Engineer: The target is the HTH-type transcriptional repressor YtrA from Streptomyces.

Target sequence: MSFIERKVMSVVVFRIDRRSGVATYLQIVRQVEQALRMGALEEGDRLPTAAQVAATTKVNPNTTLKAYRELERAGLAEVRQGAGTFITRTLADPDSGPEWPLRTALTEWLHQARAEGLGGEEVQALFRAAFEAAYPPEK

Starting minibinder: LEIQVALSAESRDGGRRYTDDAYVVFRSDSPEALSEPSRGGRPSLAEKIAFALRQLPPELQRRALAEILEQLRAAGVSEADLDRIRRALQ

This is the structural model for those sequences.
Amino acid sequence: MSFIERKVMSVVVFRIDRRSGVATYLQIVRQVEQALRMGALEEGDRLPTAAQVAATTKVNPNTTLKAYRELERAGLAEVRQGAGTFITRTLADPDSGPEWPLRTALTEWLHQARAEGLGGEEVQALFRAAFEAAYPPEK
Amino acid sequence: LEIQVALSAESRDGGRRYTDDAYVVFRSDSPEALSEPSRGGRPSLAEKIAFALRQLPPELQRRALAEILEQLRAAGVSEADLDRIRRALQ
């Protein structure tokens, strides 16, 4: 029985926040990237057509297509002629990459921080400081 | 099984009116996927739906959840499986 050929459940949300000042196509790109990081979208999943998005959100289909071209340029999606746009790469790998052990370690750290009495704002501040030390700005 | 939910809400900021639009689609080849637990760190279907809904402002989140649950119920999904989605969202 081949499970590789069956489509796994996919969920796509496009929220368009017109107050944000961020271009609509970039909002779509970022939301797809976030879904990939969280495992909500997986390799092989089909993205909604630009027509589907336009019919429901009033986003110009060309804006959606621009977002999809950016995803394709980044190697995250590909257009399959006549079949739609498909995710070609995941940004999450909980089962087989170093990210799974790191997720577990982070979760255990958060449990310990809470047990030691750190509040959520203190934890966020610690993470930001650690992040900046590990990934200093290059520009 | 494919569920599509499209929602709009108006909001105000500094006296200006804004419209927030949201479009939620999920697809499944099998309704039994709602019963499947998370495995090996991969999110369950209920967890994927919860993640998607958390991207929405609270008012749109509540409305989208209600419509998703209604469509799933109409498709024959059990209340126990619907509750998996509610619990995942909490």

Analyst: All structures and binding effects here are computed predictions, not experimental measurements.

Engineer: For the first trial, how do you rate V24W as a change to the binder?

Analyst: Harmful, most likely, so the starting design stays. Val24, on the binder's second strand, rests against the target's Val13. With tryptophan there, no reliable bound arrangement is predicted. The large indole may not fit where the binder and target strands run side by side.

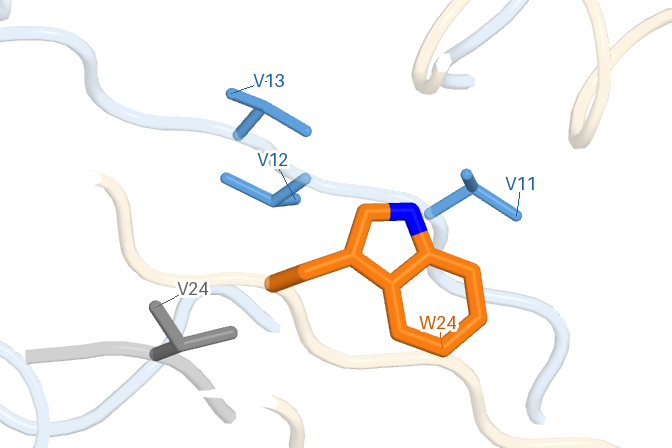
V24W is shown near target Val11, Val12 and Val13, with the old side chain gray, the new one orange and target residues blue. Here and below, any dashes link polar atoms that lie close in one sampled model; only those that persist from model to model count as bonds in the text.

Engineer: Would you classify S28A as affinity-enhancing, affinity-reducing or neutral?

Analyst: Affinity-enhancing, by prediction, and it becomes the best design so far. Ser28, at the end of the second strand, lies against the target's Met9, whereas alanine only grazes target Val8. Elsewhere, binder Ser11 gains a hydrogen bond to target Arg19 and binder Gln55 meets target Val13, while binder Ala52 leaves target Val11. Since alanine itself touches so little, removing the hydroxyl may help by letting the interface settle differently.

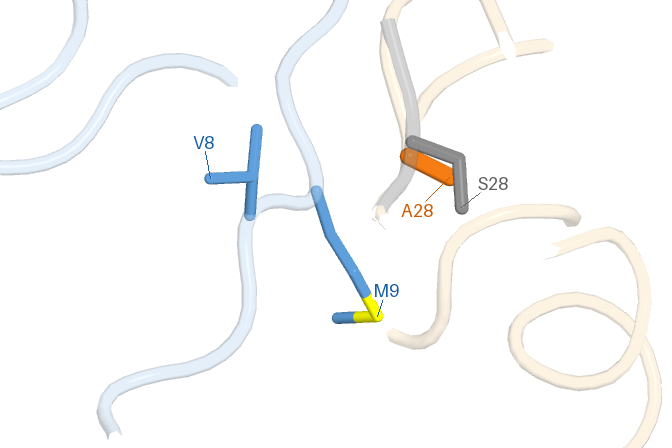
S28A is shown with target Val8 and Met9.

Engineer: With Ala28 carried forward, is Q55F likely to harm binding?

Analyst: Yes, it is predicted to be very harmful. Gln55, on the binder's second helix, contacts the target's Val13, and the phenylalanine variant cannot be placed on the target with confidence. A hydrophobic ring might seem a natural partner for valine, but this spot may need a slimmer, more flexible side chain.

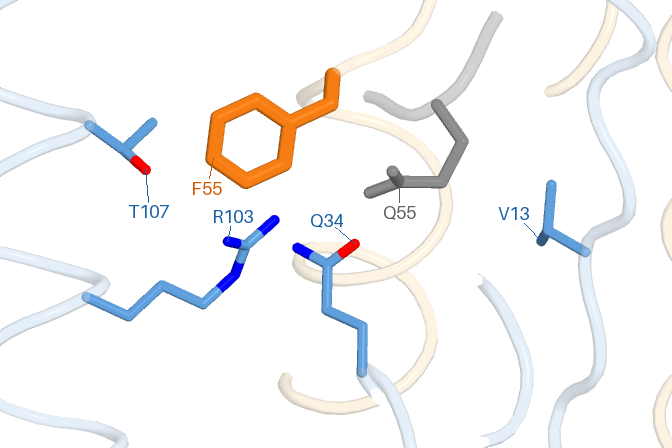
Q55F is shown with target Val13, Gln34, Arg103 and Thr107.

Engineer: How does F51L rate?

Analyst: Harmful, most likely. Phe51 reaches from the second helix to the target's Gln34, Met38 and Ala40, and leucine keeps only Met38. Other contacts shift both ways: binder Lys48 gains a salt bridge to target Asp45, for example, while binder Gln55 loses target Val13. Leucine probably cannot cover the patch that the broad ring spans.

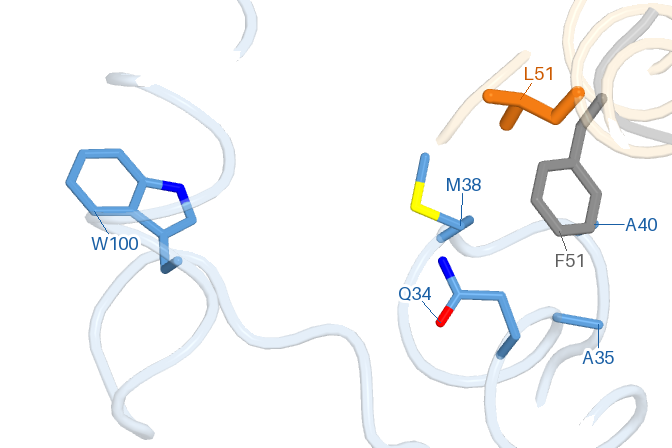
F51L is shown with target Gln34, Ala35, Met38 and Ala40.

Engineer: How would you classify D20E?

Analyst: Affinity-reducing, in the predictions. Asp20, on the second strand, forms a salt bridge with the target's Arg15 while sitting near the like-charged target Asp17. Glutamate keeps both relationships. Binder Ser11 loses its hydrogen bond to target Arg19, and binder Glu36 gains contact with target Lys7. These changes do not clearly explain the decline.

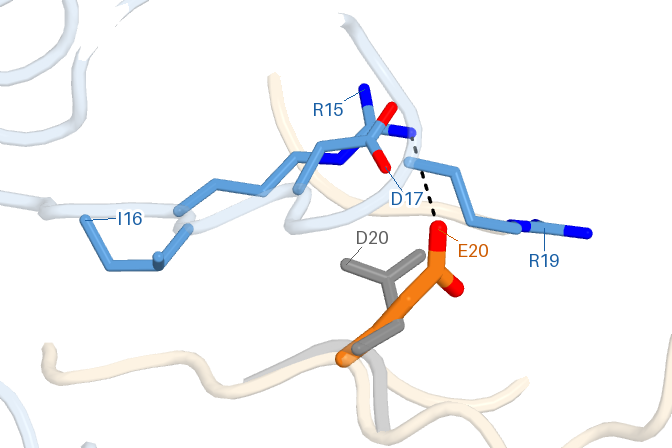
D20E is shown with target Arg15, Asp17 and Arg19.

Engineer: Is L45F likely to be harmful?

Analyst: No, likely neutral, and the best design so far keeps leucine. Leu45, on the second helix, leans on the target's Met9. Phenylalanine holds that contact and reaches target Val11 too, while binder Ala33 and Glu36 pick up target Lys7. The site seems to accept a larger hydrophobic group, though the added contacts bring no clear predicted gain.

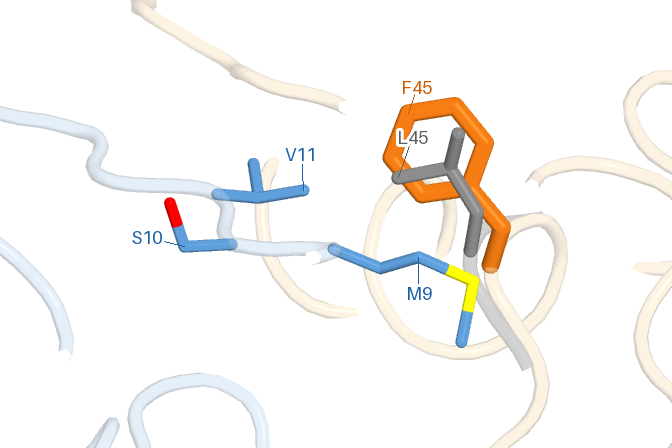
L45F is shown with target Met9, Ser10 and Val11.

Engineer: What is your rating of P43G?

Analyst: Very harmful, most likely. Pro43 sits in the loop before the second helix and only brushes the target's Met9, Met38 and Gly39, yet glycine leaves no dependable model of the complex. Proline restricts the backbone and glycine frees it, so I infer that this residue matters mainly for holding the loop's shape.

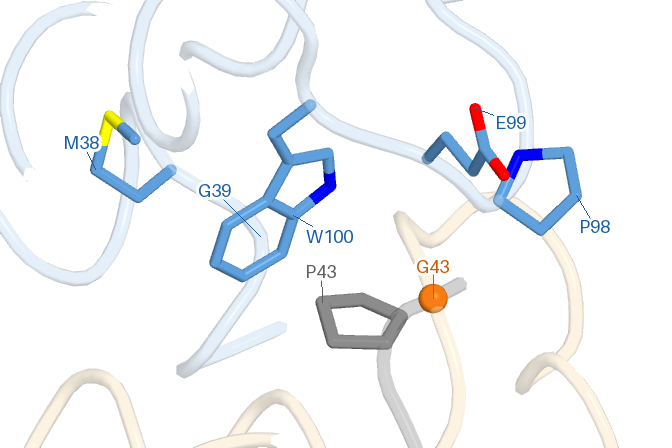
P43G is shown with target Met38, Gly39 and Trp100.

Engineer: Which class does F26D fall into?

Analyst: Strongly affinity-reducing, as computed. Phe26, on the second strand, covers the target's Val11. With aspartate, the binder's position becomes uncertain. The mutation probably removes a hydrophobic contact and puts a charge against a nonpolar surface, where shedding water is costly.

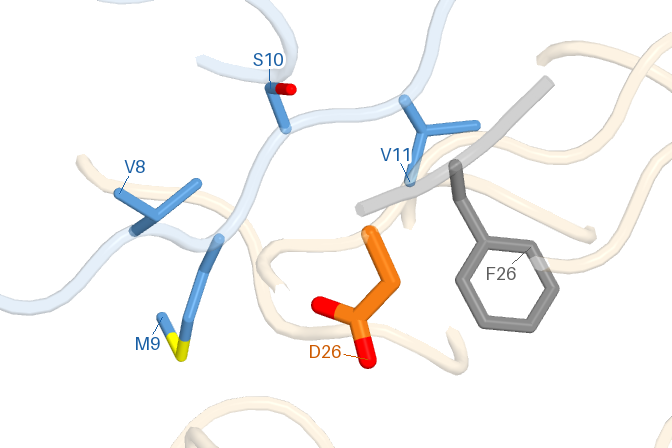
F26D is laid onto the earlier design's pose, beside target Val8, Met9, Ser10 and Val11.

Engineer: Would you expect Q55Y to hurt binding?

Analyst: Yes, likely by a wide margin. Where binder Gln55 lay against target Val13, tyrosine gives no trustworthy bound structure. It fares like phenylalanine despite its polar hydroxyl, which suggests that the bulky ring is the shared problem.

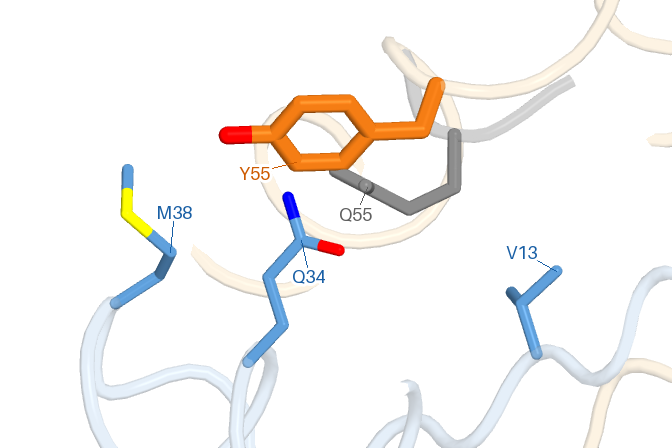
Q55Y is shown with target Val13, Gln34 and Met38.

Engineer: How do you rate L45K?

Analyst: Very harmful, most likely. Binder Leu45 gives the target's Met9 a nonpolar partner, and the lysine variant has no convincing placement. Since phenylalanine is tolerated here, charge is a likelier cause than size.

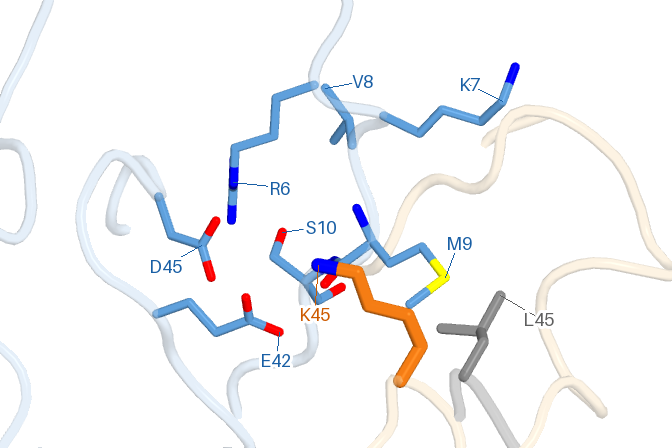
L45K is laid onto the earlier design's pose, near target Lys7, Met9, Glu42 and Asp45.

Engineer: Is E47F affinity-enhancing, affinity-reducing or neutral?

Analyst: Neutral, by prediction, and it is not kept. Position 47 is on the second helix, but neither glutamate nor phenylalanine makes a lasting contact with the target, which may be why so different a side chain matters so little. The hydrogen bond from binder Ser11 to target Arg19 disappears without evident cost.

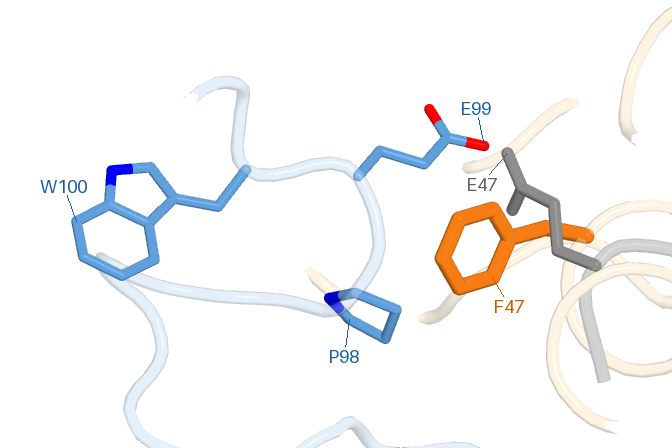
E47F is shown with target Pro98, Glu99 and Trp100.

Engineer: Is D29P likely to harm binding?

Analyst: No, likely neutral, and aspartate stays. Asp29, in the loop after the second strand, touches the target's Lys7 and Val8 and hydrogen-bonds to the backbone of that valine. Proline, which has no backbone NH, makes only glancing contact with target Val8 and Met9. Binder Arg27 gains contact with target Val8, perhaps compensating, although binder Ser11 and Ala33 also lose contacts. The hydrogen bonds at this position appear dispensable.

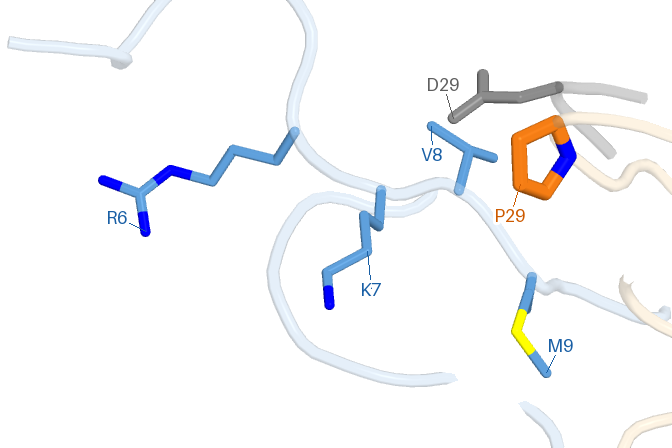
D29P is shown with target Lys7, Val8 and Met9.

Engineer: How does K48R rate as a mutation?

Analyst: Very harmful, most likely. From the second helix, Lys48 hydrogen-bonds to the backbone of target Met9, lies against target Val11 and Ala40, and forms a salt bridge with target Glu42. Arginine preserves the charge, but no well-defined complex emerges. Its wide, flat guanidinium group may not fit a site where lysine serves several partners at once.

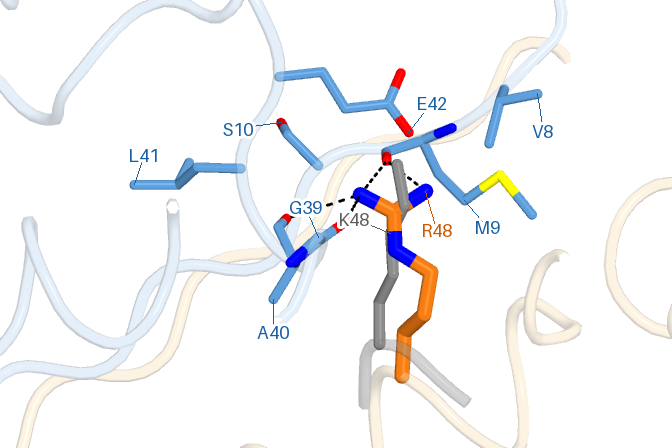
K48R is shown with target Met9, Ala40 and Glu42.

Engineer: How would you classify D20Y?

Analyst: Strongly affinity-reducing, in the predictions. Tyrosine removes the charge that pairs binder Asp20 with target Arg15, and the binding mode is left unresolved. Since glutamate also falls short, though by less, the position seems to favor a side chain that is both acidic and short.

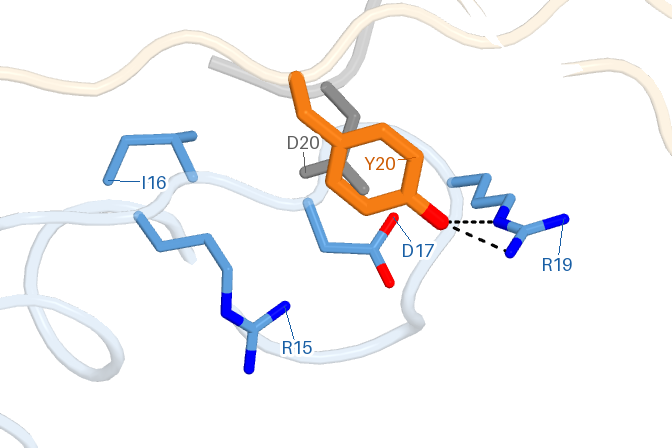
D20Y is shown with target Arg15, Asp17 and Arg19.

Engineer: Is F26I likely to be harmful?

Analyst: No, likely very beneficial, and it joins S28A in the best design so far. Isoleucine sits against the target's Val11, just as phenylalanine does. Farther along the strand, binder Thr19 gains a backbone hydrogen bond to target Arg18, while binder Ser11 loses its bond to target Arg19. The contacts alone do not explain so large a gain. Isoleucine is beta-branched and favors strands, so it may steady the pairing while keeping the hydrophobic character that aspartate lacks.

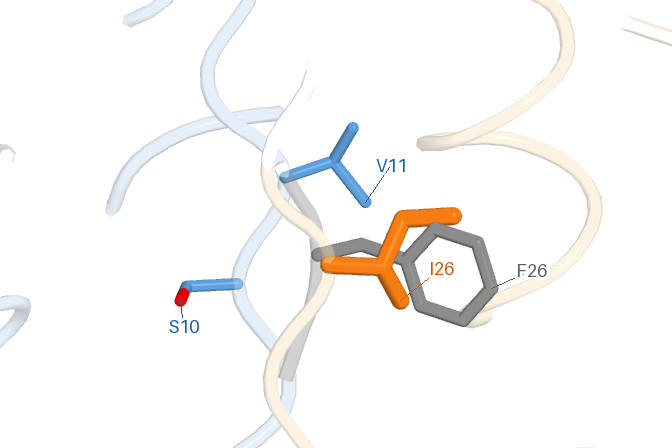
F26I is shown with target Ser10 and Val11.

Engineer: On that design, how do you rate L45V?

Analyst: Harmful, most likely. Valine still touches the target's Met9, but binder Arg42 loses both its contact with that methionine and its hydrogen bond to the backbone of target Lys7. The bond from binder Thr19 to target Arg18 also goes. Valine is shorter than leucine and less suited to a helix, so it may unsettle the adjoining loop.

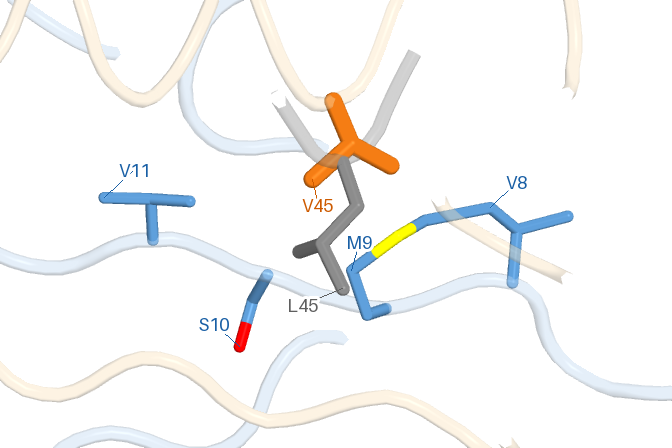
L45V is shown with target Val8, Met9 and Val11.

Engineer: How would you classify L45K with Ile26 in place?

Analyst: Strongly affinity-reducing, as computed. This time the complex can be modelled, and lysine contacts target Met9 as leucine does. Around target Lys7, however, binder Asp29 loses its contact and binder Glu36 its salt bridge, while binder Ala33 shifts there from target Met9. New contacts from binder Ala28 to target Met9 and binder Ala52 to target Val11 do not make up for it. A positive charge again seems poorly suited to this nonpolar spot.

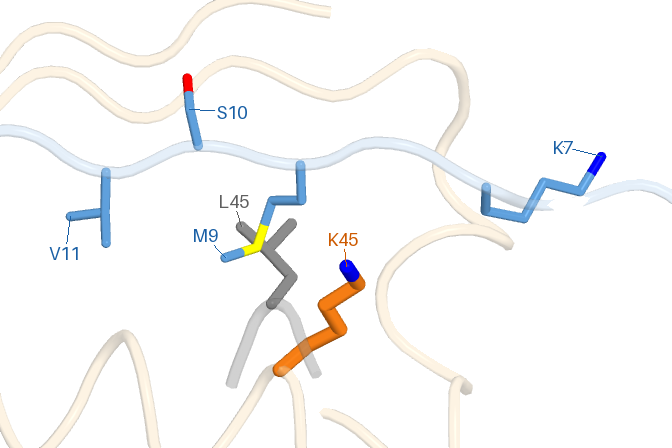
L45K is shown with target Lys7, Met9 and Val11.

Engineer: Which design is best overall?

Analyst: The one carrying S28A and F26I. It is predicted to bind far better than the start, with a confidently modelled interface.

Final sequence: LEIQVALSAESRDGGRRYTDDAYVVIRADSPEALSEPSRGGRPSLAEKIAFALRQLPPELQRRALAEILEQLRAAGVSEADLDRIRRALQ

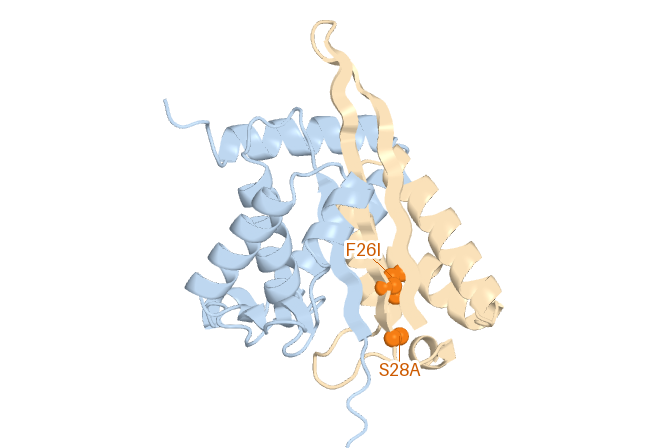
The final complex is shown with the target pale blue, the binder pale orange and the side chains that differ from the start as orange spheres.

Engineer: What does this target want from a binder?

Analyst: The predictions favor a strand that pairs with the target's own, with backbone hydrogen bonds from binder Asp21, Tyr23, Val25 and Arg27 to target Ile16, Phe14, Val12 and Ser10. Along it, they favor compact, branched hydrophobic residues, Val24 and Ile26, against target Val13 and Val11, a short acid at 20 for target Arg15, and alanine over serine at 28.

On the binder's second helix, they favor leucine or phenylalanine at 45 against target Met9, lysine at 48 for target Glu42, phenylalanine at 51 across the patch around target Met38, and glutamine at 55, with Pro43 in the preceding loop. They argue against large rings at 20, 24 and 55, charge at 26 or 45, smaller side chains at 45 and 51, and glycine at 43. Even swaps that preserve charge at 20 and 48 are predicted to weaken binding.